A minibinder against a Roadblock/LAMTOR2 domain-containing protein from Cicadellinae

Target sequence: MGSQLRTSLFSQSRHTGGTQQCSFNCKEMKKYLYSLLTKIDGLYSVVVSDRDGVPILKASSEKAPESALRPCFLSTFGMATDQGSKLGLGRNNAVICLYNNFQVVQINDLPLIVSFIASHSCNTGHILNHKQTLQQLLQPLKGSVVEP

Starting binder, 75 residues: MKDSLLYIIFLPFNGGQLRIKIVIDDKGKLILYFKFFGKSSLSPEEIKKELKEFAKVLSKVHSDFDKEEIIIIEE

Modelled complex:
């Protein structure tokens, strides 16, 4: 089953016993993402996407810049971690971009990319403290995403 | 006028990080200033080559970049 189809089935198939756990897992995952918006001061949005920036799960406030939520913007940072791993410092699994008014923190947990959009003054360390929990929570989605 | 700082990128690694400052100078050229906080297995020349490719990846989101005029400087 392809990732787009399985993701759609997560959303649409929660009425059947065989797929009810997938619906609960997505609901719990999304609930956790929304909790981060309250736990991390200055966090505007958390987007879980595939490598192309296509969103799978999202929790976003109205403060998030619309340009930062676009798949073409988010996919660029996934490519950046691949290039960063070529710099002789070991594997790079994260990118932090500080813009004038906001920051983007992206964690590469392929086939998933987790993107945080936050105020420029948001504590980046608080964002990164949730990396391990997110990676564990999102494990079930990894079987849903097709790698080319 | 003077150089304009566009943004700063941090790439964390085990035991260190790379900081890249993205600047446009008063002539419109893109300048990447990089600084390691740690050790790299690559020579400075190899690092500059890879940073050029890194800059091309980022050019998709920043139309201000002149892809033909990328200057890379170690801080």

The site on the target comprises a helix running through Thr76, Ala80 and Gly84, a loop from Leu87 to Asn92, and a strand from Asn93 to Tyr99 that leads into a turn at Asn100 and Asn101. The binder's first strand pairs with the target strand, its helix lies against the target helix, and its Ser40 to Leu42 loop meets the target loop. All structures and binding effects here come from computation, and none from the bench. Each mutant is compared with the parent sequence, the best design so far.

The first replacement, binder Ile9 to Arg, is predicted to improve binding greatly. Ile9 lay against target Cys97, whereas Arg9 rests on Ile96 and takes over the backbone hydrogen bond that binder Phe10 made to it. Binder Ile8 loses its pairing with Leu98, while Asp3 and Ser4 reach target Phe102 and Asn100. The strand has apparently slipped into a new register, which may matter more than the charge itself. Arg9 enters the parent sequence.

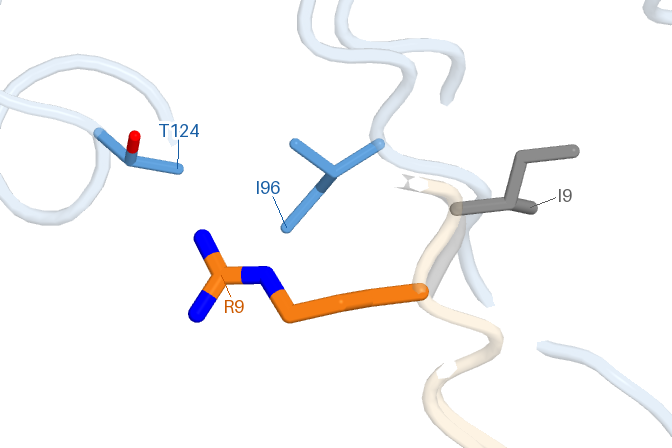
Ile9 to Arg near target Ile96 and Thr124, with the old binder laid onto the new pose; old side chains are gray, new ones orange and target residues blue. Throughout, dashed lines are the polar contacts of just the one model drawn; a bond that most other predictions lack is treated as absent in the text.

A mutant combining Asp3 to Glu, Ser4 to Leu and Phe13 to Asp underperforms badly in silico. Glu3 and Leu4 only graze target Asn100, and binder Leu6 loses its backbone bond to Leu98. Asp13 keeps the backbone bond to target Arg91 but gives up packing on Arg91 and Asn92. Both ends of the strand seem to loosen, though no single replacement can be blamed.

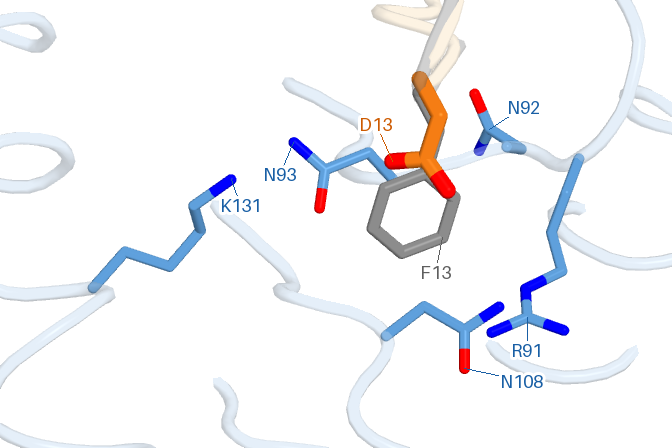
Phe13 to Asp, with target Arg91, Asn92, Asn93, Asn108 and Lys131.

Phe10 to Ile, Leu11 to Ile and Val61 to Ala together leave predicted affinity about level. Ile10 keeps target Gly84 and Leu87 but not Ala80, Asn92 or Val95. Ile11 retains its backbone bonds, and Ala61 still touches target Phe73 and Thr76. Some hydrophobic bulk appears dispensable here, but the parent sequence stays.

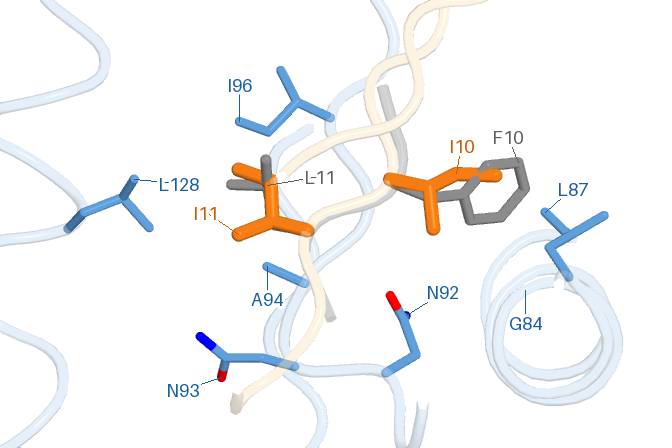
Leu11 to Ile and Phe10 to Ile, with target residues including Gly84, Leu87, Ala94 and Ile96.

With Pro12 to Met, Phe36 to Ala and Leu58 to Met, predicted affinity is higher. Pro12 touched only target Leu89, while the longer, flexible Met12 spreads from Leu89 to Asn92. Ala36 largely withdraws from Leu89, which binder Leu18 and Ser40 now contact, and Met58 has no lasting target contact. Binder Asp3 also gains a hydrogen bond to Asn101. Fuller coverage of the loop is a plausible reason, but the credit is shared, and all three join the parent sequence.

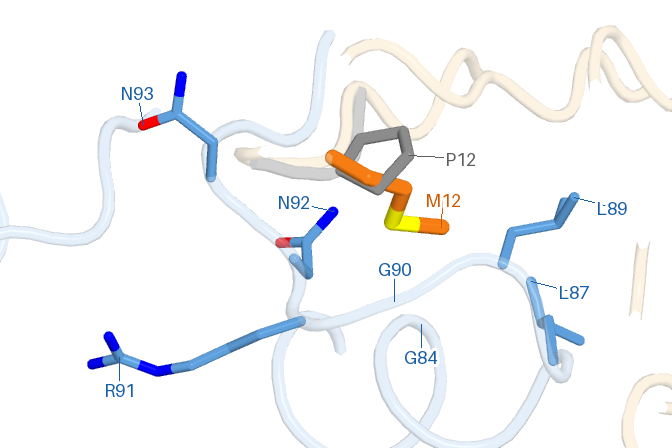
Pro12 to Met, with target Gly84, Leu87 and Leu89 through Asn93.

Leu6 to Ser makes the binder much less likely to bind, by the model. Leu6 paired with target Leu98 and leaned on Tyr99 and Asn100; the small, polar serine just brushes Asn100. The pose moves, and binder Ile8 pairs with Leu98 as it did at the start. Leucine's bulk may help hold the newer register.

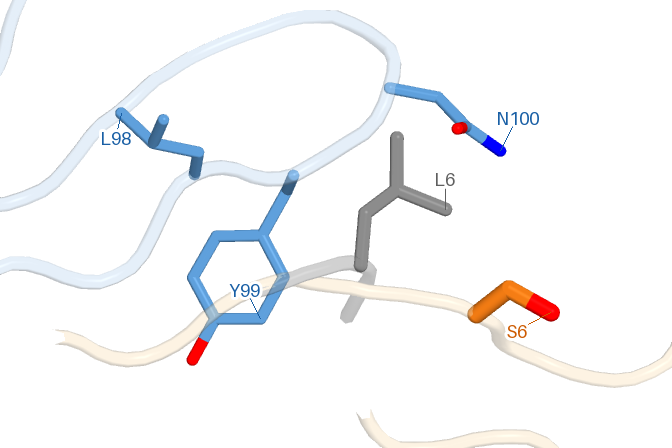
Leu6 to Ser, with target Leu98, Tyr99 and Asn100.

Ser4 to Ile is predicted to impair binding. Ser4 made backbone hydrogen bonds with target Asn100, but Ile4 finds no steady partner, and neighbouring Asp3 releases Asn101 and Phe102. A branched hydrophobic residue probably fits poorly against this polar turn.

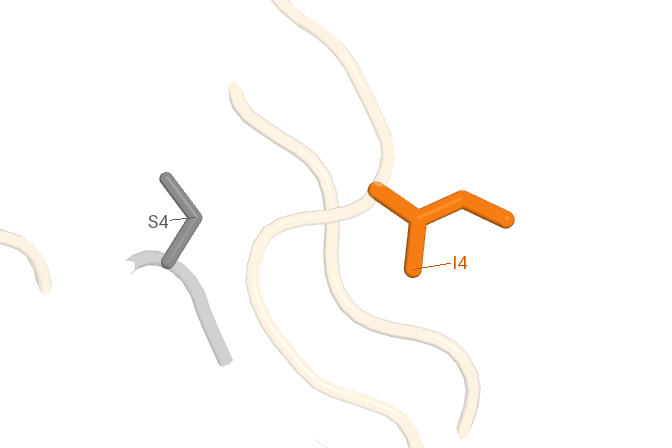
Ser4 to Ile, with the old binder laid onto the new pose and no target residue near enough to draw.

His62 to Phe is predicted to be severely damaging. The histidine both hydrogen-bonds to target Tyr99 and packs against it. Phenylalanine has a ring but no polar atoms in it, and keeps neither interaction. Binder Asp3 and Ser4 lose their hold too, suggesting that His62 helps secure that end of the interface.

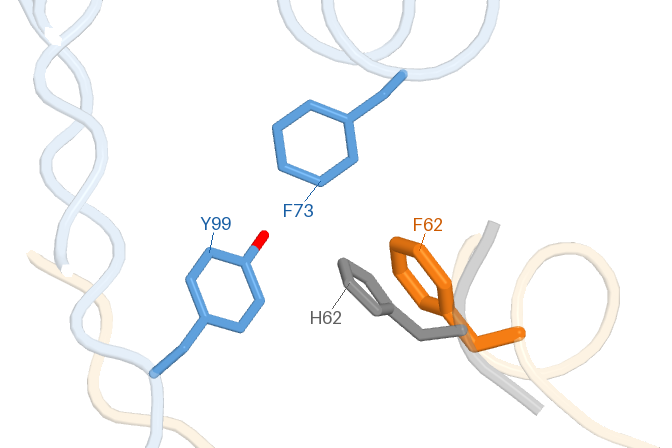
His62 to Phe, with target Phe73 and Tyr99.

Predicted affinity is lower for Asp3 to Glu on its own. Asp3 sat against target Tyr99 and Phe102 and hydrogen-bonded to Asn101. Glu3 maintains none of this, and binder Ser4 and Leu5 lose contacts as well. Since the charge is unchanged, the extra methylene is the likely problem.

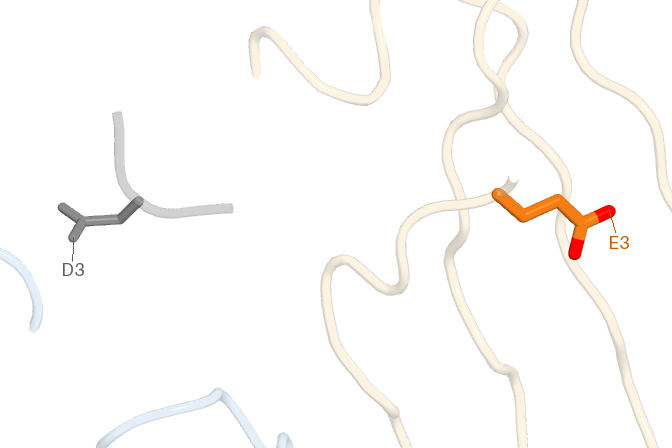
Asp3 to Glu, with the old binder laid onto the new pose and no target residue within drawing range.

The Phe13 to Ala mutant underperforms in silico. Its backbone bond to target Arg91 survives, but the ring's packing across Arg91, Asn92 and Asn93 is gone, so the side chain seems to contribute in its own right. Contacts at binder Asp3 and Ser4 also vanish, a distant effect with no evident local cause.

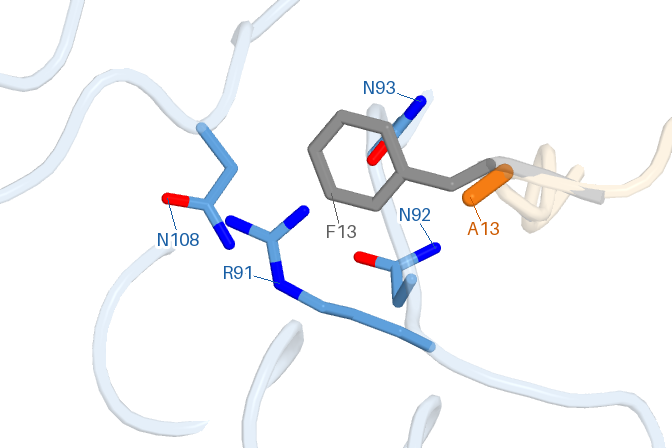
Phe13 to Ala, with target Arg91, Asn92, Asn93 and Asn108.

Combining Leu6 to Ile, Phe13 to Asp and Gly16 to Thr is predicted to be damaging. Asp13 forms a salt bridge with target Arg91 and a hydrogen bond to Asn93, and Thr16 bonds to the Leu89 backbone. However, Ile6 loses its pairing with Leu98, and binder Asp3 and Ser4 lose their hydrogen bonds. The new polar contacts apparently fail to cover the losses.

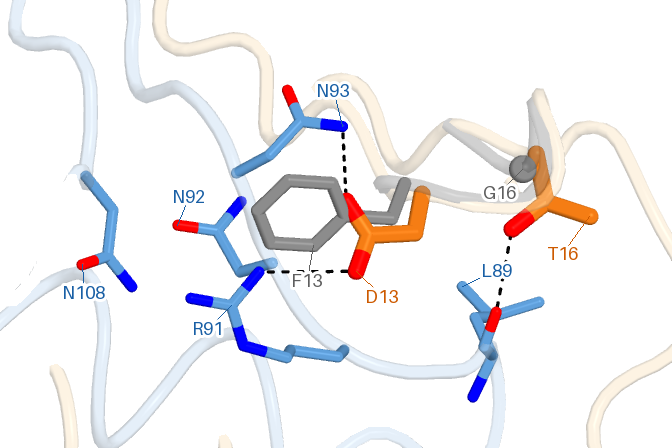
Phe13 to Asp and Gly16 to Thr, with target Leu89, Arg91, Asn92, Asn93 and Asn108.

Phe54 to Tyr is predicted to be tolerated, with no real gain, and is not kept. The ring still lies on target Ala80 and Gln83 and now reaches Gly84. Yet the pose shifts, binder Ile8 pairs with Leu98, and Asp3 and Ser4 lose their bonds to the turn. Similar losses accompany poorer outcomes elsewhere, so they cannot be the whole explanation.

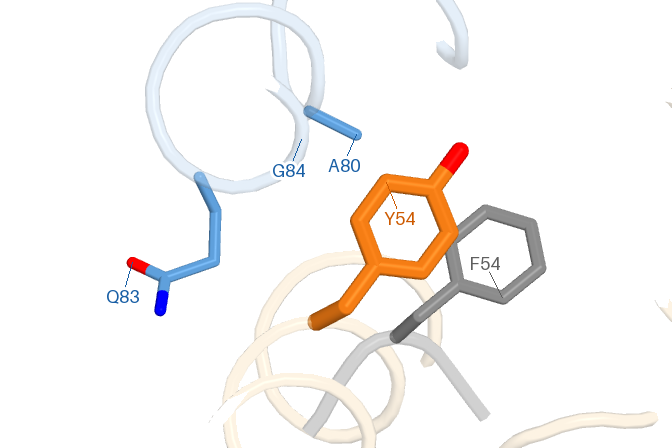
Phe54 to Tyr, with target Ala80, Gln83 and Gly84.

By the model, Leu42 to Val is less likely to bind. Leu42 covered target Leu87 and Gly88, but the shorter valine reaches only Gly88. Nearby, binder Ser40 loses its hydrogen bond to the Leu87 backbone. Leucine's reach probably keeps the two loops seated together.

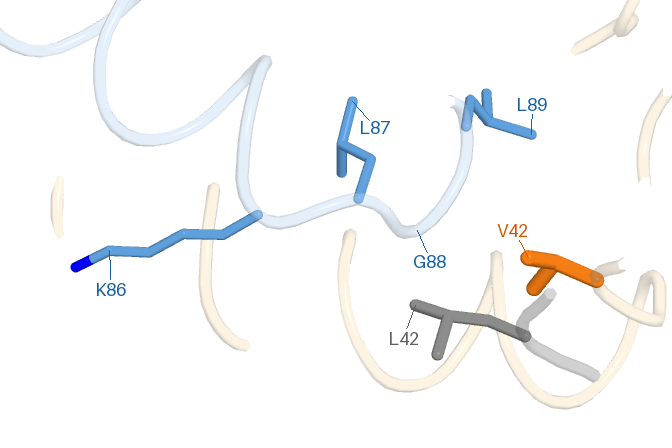
Leu42 to Val, with target Lys86 through Leu89.

For Leu5 to Thr, predicted affinity is far lower. Leu5 packed on target Cys97 and Tyr99, a surface suited to a hydrophobic side chain, and the smaller, more polar threonine leaves it. The pose changes and binder Phe10 again pairs with Ile96, which suggests a slide back toward the starting register.

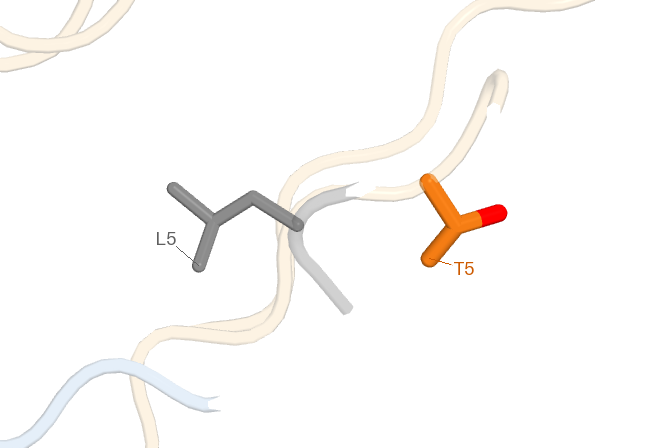
Leu5 to Thr, with the old binder laid onto the new pose and no target residue close enough to show.

Leu11 to Val performs about as well as the parent sequence in silico and is not adopted. Valine gives up packing on target Ala94 and Ile96 but preserves the backbone bonds to Asn92, Asn93 and Ala94. As with isoleucine earlier, the main chain seems to do most of the work.

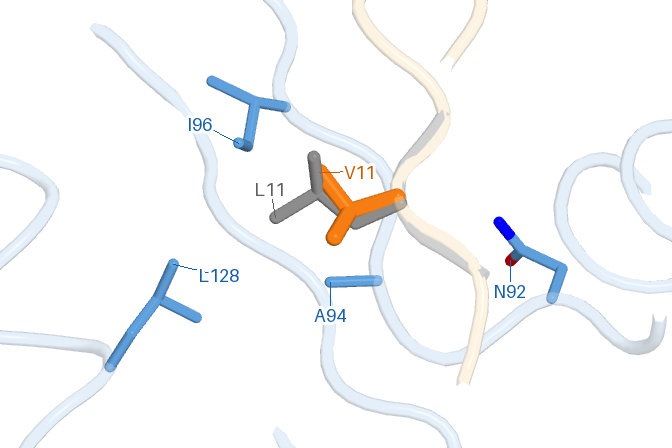
Leu11 to Val, with target Asn92, Ala94, Ile96 and Leu128.

Leu6 to Ile, Val57 to Ile and His62 to Ser are together predicted to impair binding sharply. Ile57 contacts target Met79 and Gln83 just as valine did. Ile6 loses the Leu98 pairing and hardly reaches Tyr99, while Ser62 leaves Tyr99 altogether. Positions 6 and 62 are the likelier culprits, although this mutant cannot separate them.

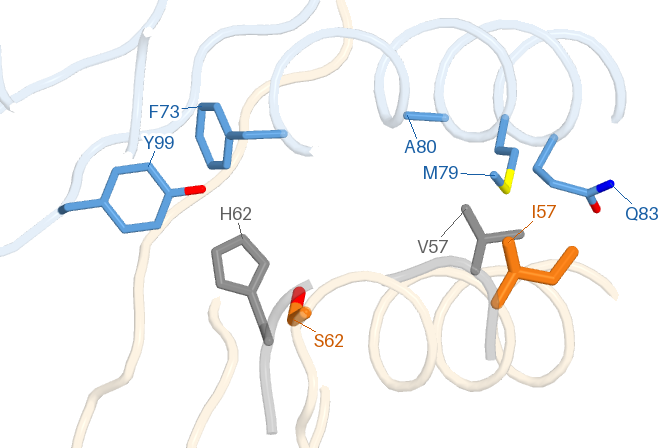
Val57 to Ile and His62 to Ser, with target Phe73, Met79, Ala80, Gln83 and Tyr99.

Asp3 to Val underperforms by a wide margin in silico. Valine has no side-chain group to bond with target Asn101 and also abandons Tyr99 and Phe102. The pose shifts, with binder Ile8 back on Leu98. Taken with the glutamate result, this suggests that both length and polarity count here.

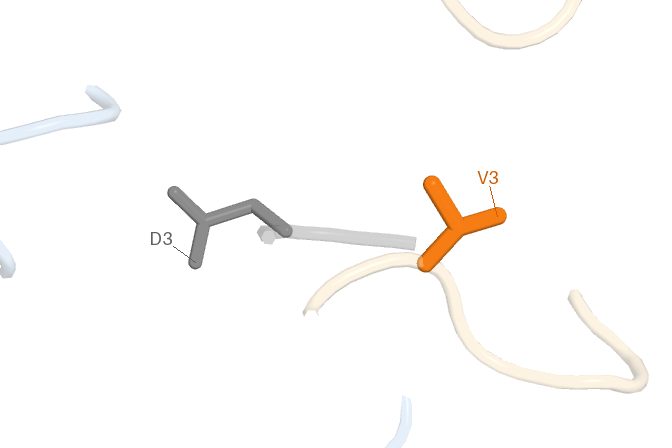
Asp3 to Val, with the old binder laid onto the new pose and no target residue near enough to appear.

The best design overall carries Arg9, Met12, Ala36 and Met58. It far outperforms the starting binder in silico, and its interface is predicted with confidence.

Final sequence: MKDSLLYIRFLMFNGGQLRIKIVIDDKGKLILYFKAFGKSSLSPEEIKKELKEFAKVMSKVHSDFDKEEIIIIEE

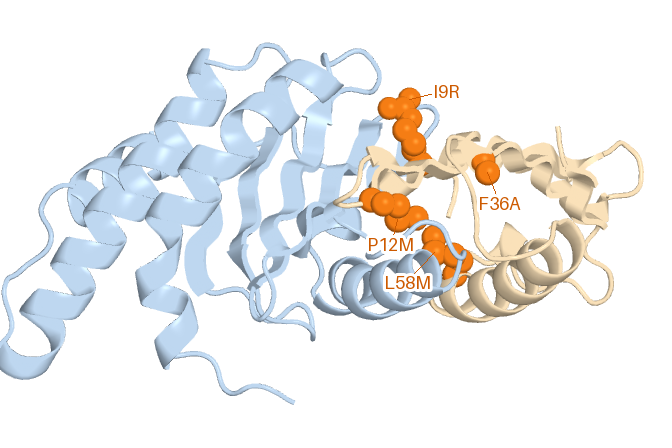
The final complex, target pale blue and binder pale orange, with side chains that differ from the start as orange spheres.

Against this target, the predictions favor a paired strand in the register that comes with Arg9, in which binder residues 6 and 7 bond to target Leu98, residue 9 to Ile96, and residue 11 to Asn93 and Ala94. Around target Tyr99 and the adjoining turn, they favor a short acidic Asp3, a small Ser4, hydrophobic leucines at 5 and 6, and a hydrogen-bonding ring in His62. At the target loop, they favor aromatic Phe13 over Arg91 to Asn93 and full-length Leu42 on Leu87, with Met12, Ala36 and Met58 supported only as a set.

There is more latitude at binder position 11, where a smaller hydrophobe serves, and at 54, which takes either Phe or Tyr; 10 and 61 also accepted smaller side chains in combination. The changes to avoid, by these predictions, are lengthening Asp3, placing branched hydrophobes at 3 or 4, making 5 or 6 small and polar, trimming 13 or 42, and removing the hydrogen bond from His62 to target Tyr99.